Our target is a flavin reductase-like domain-containing protein from Actinomycetes. The site we are looking at is a patch of strands, loops and helices, where nonpolar side chains lie among arginines and acidic residues.

Here is the target's sequence: MPGAGPAGLGVTAADFRAFMGTFPSGVAIVTAVDPGGRPFGLTCSSVSSVATDPPTLLVCLRSASPTLAALRARAAFSVNLLHDEGRAAAELFASGDPDRFERIPWRRNDSTGGPHLTEHAHAIADCDVAGTTRVGDHMVVFGRVMRVRWGGAGPAVSPSPLLYGLRQYSSWRVAGASR

And here is the starting design, a 70-residue minibinder: EIEVLLTEGEKKFVEEMSETGQLTAEELKAYLEVLAASDARRKRKGQKRYKAIEYKDENGEPRIKLERVD

Folding the sequences together gives this model.
């Protein structure tokens, strides 16, 4: 297919997905709690640093996502950055399984944000919603980072993050290590 | 039509988002469908049963209203 989309409007969705698929990322689960206390969560690889002062990140979620609705209701969410043993959690929270929070351990968050996936995340950020912008069928959600919680050994120990790219999950290898 | 158990907080959230247009009817239905799918497994105090009804407002925009069932 040529590089032009329908009616000459530029890049096709397929070409765009192929392009982005060659840009690997970490993997997160965005979590929230609705006004009734119900937990929500969704696997997200569209996480980016925005600014350091104030500390701000963004996540991108489909606008029809129930997790997005919950995070907007409370104006708060958490970003659970998965370690390389967290692939099963990533697949579960991408699957649409309505029982996802019954299948893995999680902890209720006593501050701003959503559930903490402490066994699968190497770091967790609790965020207030600082703004949202709709783009097509997605929402860009800006989060002011209010608190960071580090897994096990803390920030001084390099994590082994879960990665996604080239349509597959992978793990980080230490530079110079033998193959 | 979706039937769902909602707390007062959830009911007010749905009504506010629908009235202000901050969530579309499609987005609200997706949220309510998750709640409805899990209701048999939840025993939460303060819930009441509602029927979610889609209607078009004066401008033809789809909206959600909640009617008490019992």
């Amino acid at each position: 297919m040529p590089g032009a989309g329908p009616a000459g409007l530029g890049v096709t969705a397929a070409d765009f997905r192929a392009f982005m698929g060659t840009f690997p990322s970490g993997v997160a689960i965005v979590t929230a709690v609705d006004p009734g206390g119900r937990p929500f969560g969704l696997t997200c690889s569209s996480v980016s640093s925005v600014a350091t002062d104030p500390p701000t990140l963004l996540v991108c979620l489909r606008s029809a996502s129930p997790t997005l609705a919950a995070l907007r209701a409370r104006a708060a969410f958490s970003v659970n950055l998965l370690h390389d043993e967290g692939r099963a959690a990533a697949e579960l929270f991408a699957s649409g399984d309505p029982d996802r929070f019954e299948r893995i351990p999680w902890r209720r968050n006593d501050s701003t944000g959503g559930p903490h996936l402490t066994e699968h995340a190497h770091a967790i950020a609790d965020c207030d919603v600082a703004g949202t912008t709709r783009v097509g069928d997605h929402m860009v959600v800006f989060g002011r980072v209010m608190r960071v919680r580090w897994g096990g050994a803390g920030p001084a120990v390099s994590p082994s993050p879960l990665l996604y790219g080239l349509r597959q999950y992978s793990s980080w290898r230490v530079a110079g290590a033998s193959r | 039509e979706i039937e769902v158990l909602l707390t007062e907080g959830e009911k007010k959230f749905v009504e506010e988002m629908s009235e202000t247009g901050q969530l579309t009817a499609e987005e609200l239905k997706a949220y309510l469908e998750v709640l409805a799918a899990s209701d048999a497994r939840r025993k939460r105090k303060g819930q009441k049963r509602y029927k979610a009804i889609e209607y078009k407002d004066e401008n033809g925009e789809p909206r959600i209203k909640l009617e008490r069932v019992d």

Every structure and outcome that follows is a computer prediction, and nothing has been measured at the bench.

We begin with Arg41Lys and Gln47Val. Carrying these, the binder is predicted to be weaker than the starting design. Binder Arg41, in helix 2, forms a salt bridge with target Asp99, while loop residue Gln47 grazes target Arg38. The candidate cannot be placed reliably, so we cannot say which change hurts.

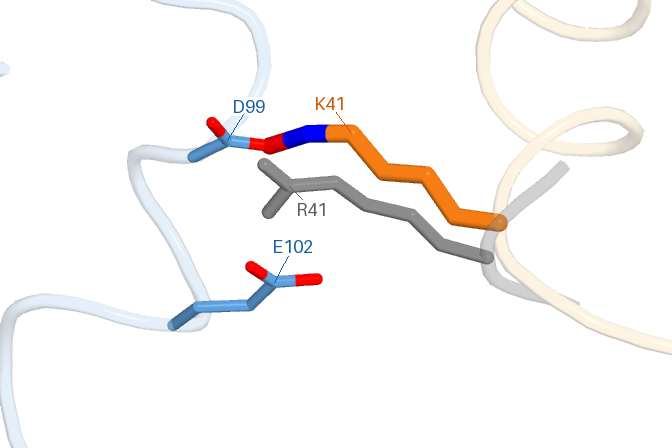
Arg41Lys beside target Asp99 and Glu102, with the old side chain gray, the new one orange and target residues blue. These views use one predicted model apiece and draw its polar contacts as dashes; some don't hold up in repeat predictions, and the text doesn't count them.

With Leu23Met and Ser38Met, predicted association is favored, giving a new running best. Binder loop position 23 shifts from target Arg72 to Ala69. In helix 2, where serine hardly reached target Arg38, methionine lies against both Arg38 and Phe40. The longer, nonpolar side chain plausibly fills a gap.

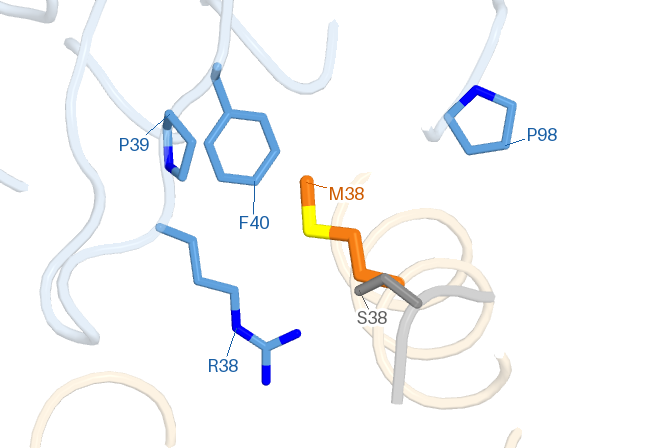
Ser38Met with target Arg38, Pro39, Phe40 and Pro98.

The Leu35Ala and Arg41Lys candidate is a keeper, expected to bind better. In helix 2, Ala35 still touches target Arg38, but gives up Phe40 and a backbone hydrogen bond. Lys41 retains the bridge to target Asp99. Binder Met38 now also reaches target Pro39, so perhaps trimming the leucine lets the helix settle differently.

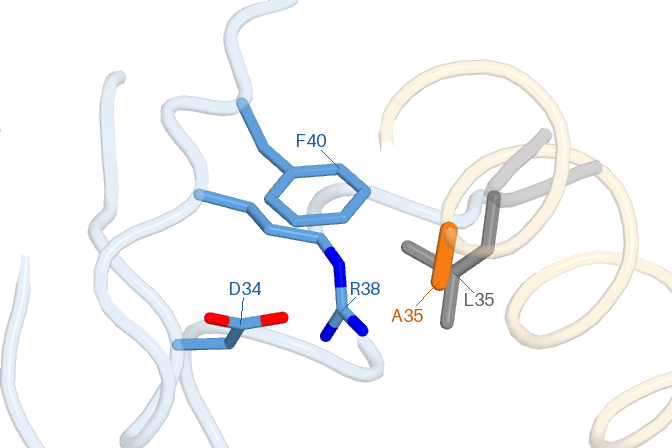
Leu35Ala with target Asp34, Arg38 and Phe40.

Carrying Met23Gln and Glu27Thr, the binder is predicted to be far weaker than the running best. Glu27, in helix 2, hydrogen-bonds to target Ser63, rests against Ala64 and pairs with Arg134. Threonine lacks its reach and charge, while glutamine puts a polar group where Met23 meets target Ala69. Either could matter, but no dependable complex emerges.

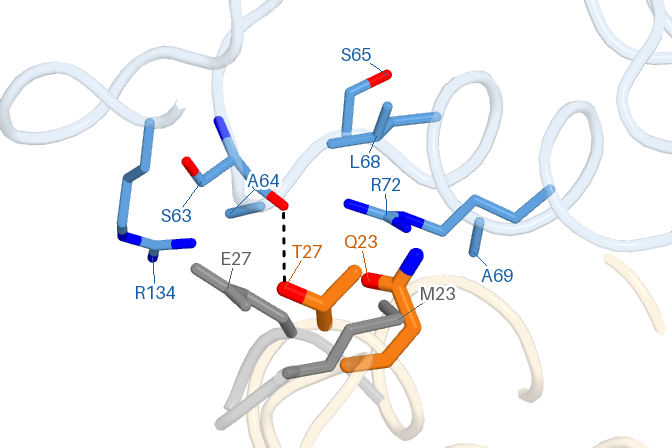
Glu27Thr and Met23Gln near target Ser63, Ala64, Ala69 and Arg134.

With Met23Leu and Met38Ser, computed association is strongly disfavored. This undoes both methionines, which cover target Ala69 and the stretch from Arg38 to Phe40. The binder's placement becomes uncertain, supporting the value of the pair without separating its members.

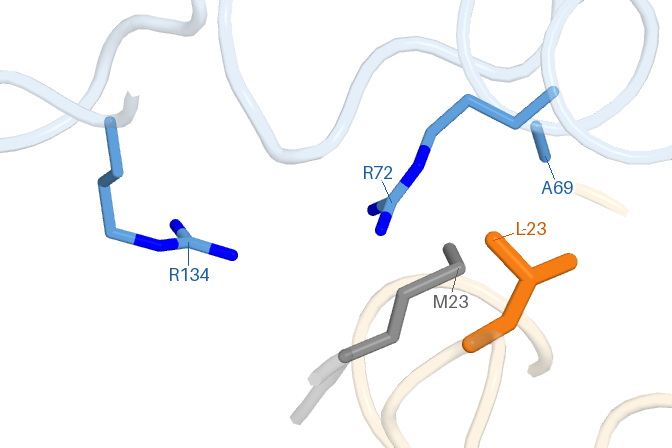
Met23Leu with target Ala69, Arg72 and Arg134.

The Val34Ala and Arg42His candidate is one we keep, with better predicted binding. In helix 2, Ala34 stays on target Pro66 and lets go of Phe40. In the following loop, His42 brushes target Glu102, where arginine had no stable partner. These contacts do not really explain the gain.

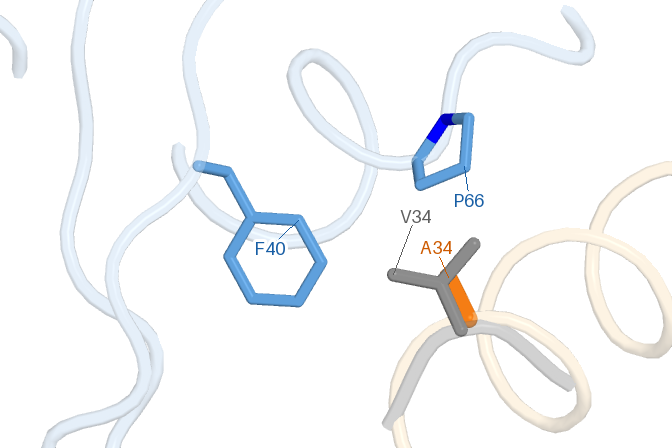
Val34Ala with target Phe40 and Pro66.

Carrying Glu10Val and Glu27Asn, the binder is expected to be much weaker. Val10, in helix 1, still touches target Pro35 but loses the hydrogen bond to Gly36 and the bridge to Arg38. Asn27 stays against target Ser63 and Ala64 but no longer pairs with Arg134. Taking acidic partners from both arginines is a likely cost.

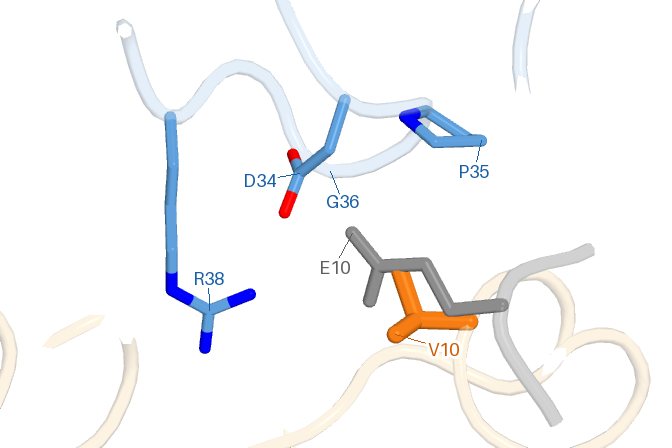
Glu10Val with target Asp34, Pro35, Gly36 and Arg38.

For Glu27Asn with Tyr31Asn, modelled association is heavily disfavored. Binder Tyr31, in helix 2, lays its ring against target Phe40 and Ala69 and hydrogen-bonds to Asp34. There is no trustworthy new structure, but asparagine seems too small for both jobs, and position 27 again loses its charge.

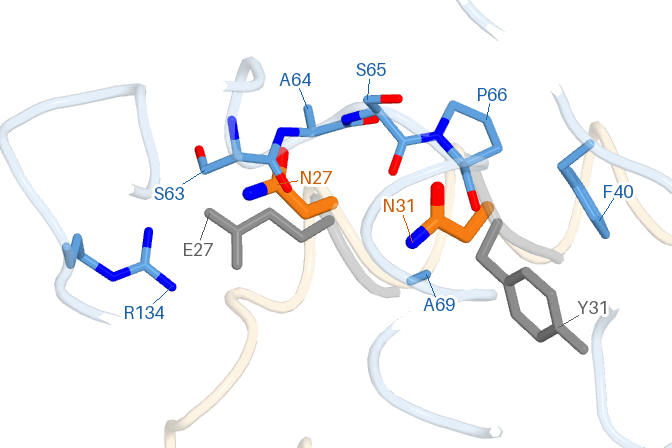
Tyr31Asn and Glu27Asn, overlaid on the earlier pose, near target Phe40, Ser63, Ala69 and Arg134.

The Glu27Asp and Tyr31Leu candidate is dropped, with far worse predicted binding. Aspartate keeps the charge that suits target Arg134, and leucine stays nonpolar, yet the binder finds no clear position. Reach and shape may matter as much as chemical class.

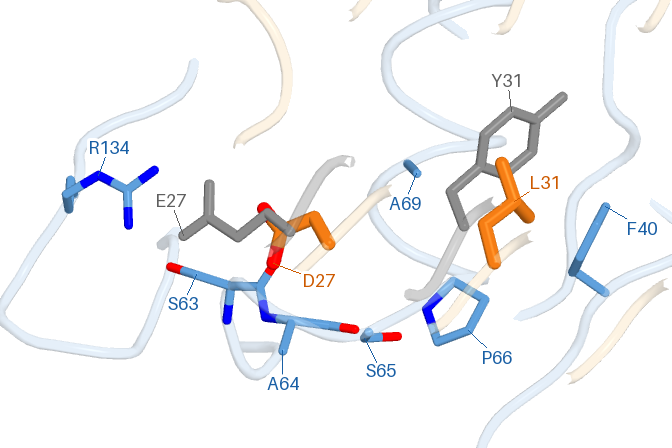
Tyr31Leu and Glu27Asp near target Phe40, Ser63, Ala69 and Arg134.

Carrying Leu5Glu and Glu10Asp, the binder is predicted to be about as strong as the running best, which stays. Position 5, in the first strand, bonds to target Arg38 through the backbone, and that bond survives. Asp10 reproduces the glutamate's contacts with target Pro35, Gly36 and Arg38, so a shorter acid appears adequate here.

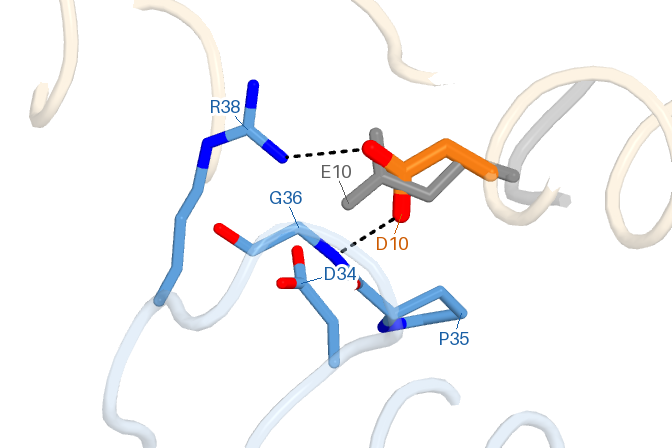
Glu10Asp with target Asp34, Pro35, Gly36 and Arg38.

With Glu27Tyr and Ala35Trp, predicted association is sharply disfavored. Large rings replace both the acid facing target Arg134 and the small residue against target Arg38. We might suspect crowding and lost charge, though the arrangement is too uncertain to inspect.

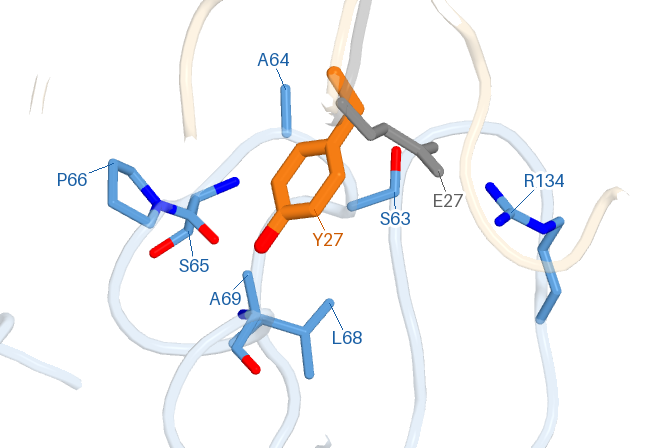
Glu27Tyr, overlaid on the earlier pose, near target Ser63, Ala64 and Arg134.

The Leu5Tyr and Met23Trp candidate is set aside, computed to bind far worse. Tyr5 keeps the backbone bond to target Arg38, and Trp23 spreads from target Ala69 onto Arg72. Meanwhile binder Phe13 loses target Arg72, and binder Gln22 loses its bond to target Arg134. The bulky tryptophan may be displacing its neighbors.

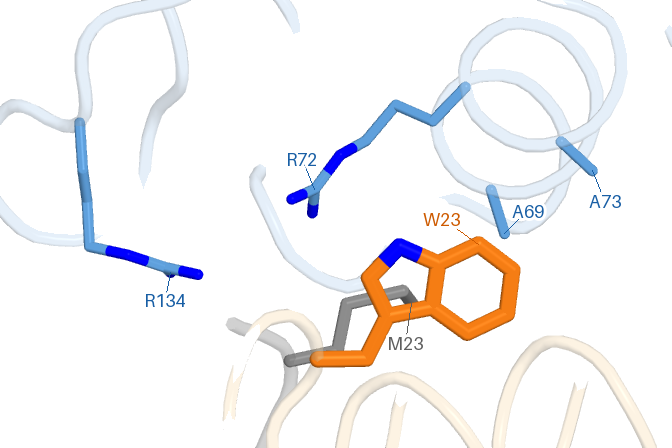
Met23Trp with target Ala69, Arg72, Ala73 and Arg134.

Carrying Phe13Tyr and Arg44Pro, the binder is expected to be little different, so the running best stands. In helix 1, Tyr13 trades contact with target Arg72 for a hydrogen bond to the Ala73 backbone. Loop residue Pro44 touches target Gly36 instead of bonding to it, and removes a positive charge near Arg38. Binder Asp39 also loses its bridge to that arginine. Gains and losses may cancel.

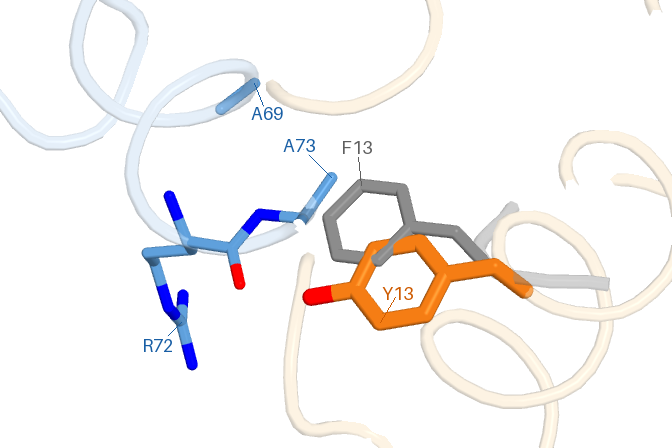
Phe13Tyr with target Ala69, Arg72 and Ala73.

With Phe13Leu, Glu27Leu and Asp39Trp, computed association is far less favorable. The binder gives up the ring on target Arg72 and Ala73, along with the helix 2 acids facing target Arg134 and Arg38. Without a credible structure, we cannot apportion the damage.

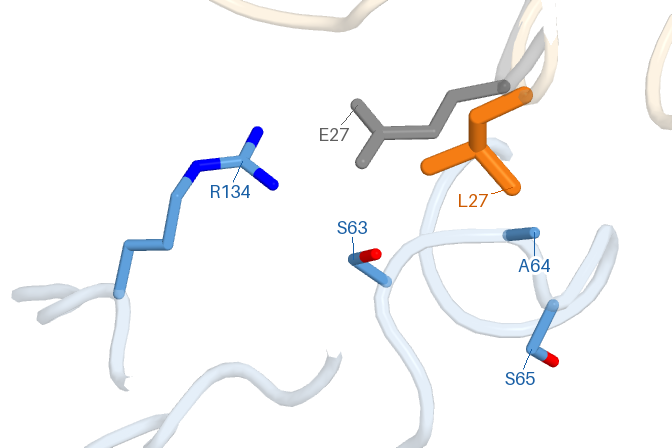
Glu27Leu, overlaid on the earlier pose, near target Ser63, Ala64 and Arg134.

The Ala35Arg and Asp39Leu candidate is dropped, with much poorer predicted binding. Arg35 gains a salt bridge to target Asp34 but brings its charge beside target Arg38, just as Leu39 abandons the bridge to that residue. Binder Leu5 loses its backbone bond there too. Target Arg38 seems poorly served by this more positive neighborhood.

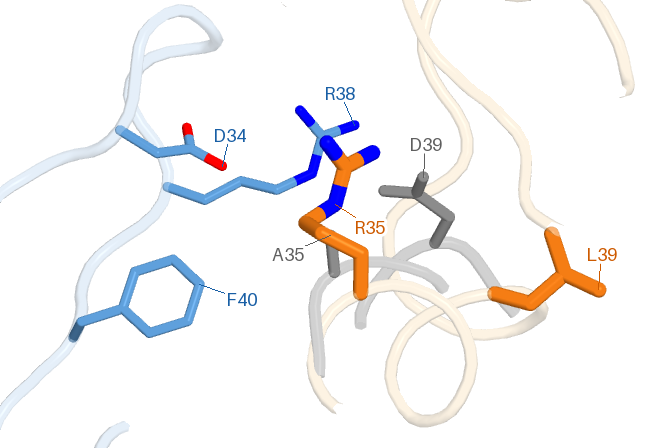
Ala35Arg and Asp39Leu with target Asp34, Arg38 and Phe40.

Carrying Phe13Met and Met17Asp, the binder is predicted to be far weaker. In helix 1, Met13 keeps target Ala73 and swaps Arg72 for Pro35, while Asp17 turns a glancing contact with target Arg72 into a salt bridge. The contacts offer no clear explanation, though losing nonpolar bulk may outweigh the new bridge.

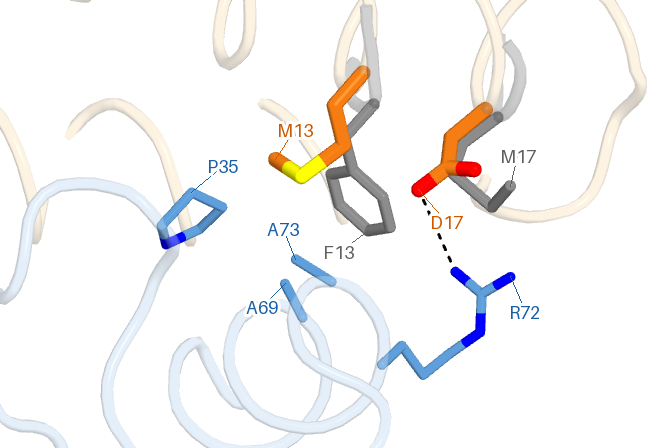
Phe13Met and Met17Asp with target Pro35, Ala69, Arg72 and Ala73.

With Gln22Ala, Glu33Lys and Lys41Arg, modelled association is favored, and we keep all three. Loop position 22 moves its backbone hydrogen bond from target Arg134 to Arg72. Position 33, in helix 2, has no lasting target contact either way. Arg41 bridges both target Asp99 and Glu102 and bonds to the Pro98 backbone, where lysine held only Asp99. Its broad charged group is a plausible contributor, though the changes come together.

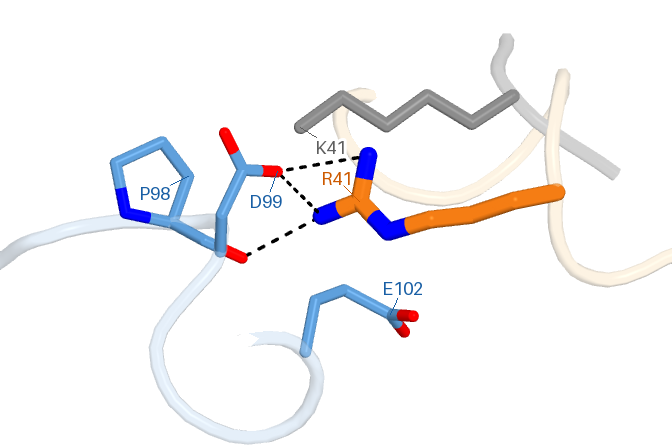
Lys41Arg with target Pro98, Asp99 and Glu102.

That candidate is the best overall, predicted to bind far better than the start. It carries Gln22Ala, Leu23Met, Glu33Lys, Val34Ala, Leu35Ala, Ser38Met and Arg42His, with position 41 back at arginine.

Here is its sequence: EIEVLLTEGEKKFVEEMSETGAMTAEELKAYLKAAAAMDARHKRKGQKRYKAIEYKDENGEPRIKLERVD

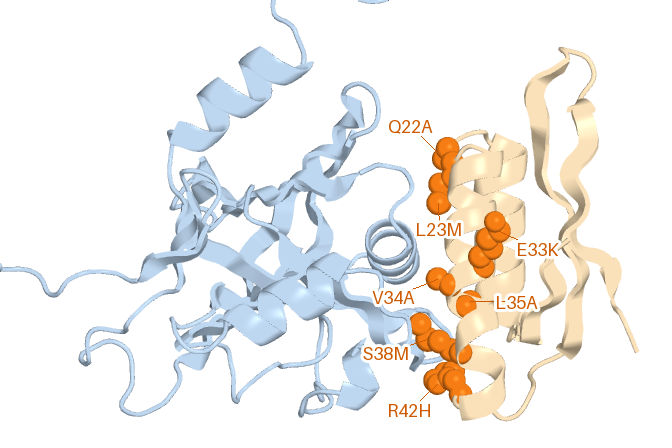
The final complex, with the target pale blue, the binder pale orange and side chains that differ from the start as orange spheres.

So what does this target want? No change is tested alone, so we are inferring. The predictions favor an interface built on binder helix 2, with glutamate at 27 for target Ser63 and Arg134, tyrosine at 31 for target Asp34 and Phe40, and methionine at 38 across target Arg38 and Phe40. They favor designs with small residues at binder positions 34 and 35, and a positive residue at 41 facing target Asp99, with arginine reaching more partners in the final design. Outside that helix, they favor methionine at 23, an aromatic ring at 13, and an acid at 10, which joins binder Asp39 around target Arg38.

They disfavor designs that replace binder Glu27 or Tyr31, put tryptophan at 23 or 35, or exchange acid for base beside target Arg38. And a new salt bridge is no guarantee of better predicted binding when existing contacts are given up along with it.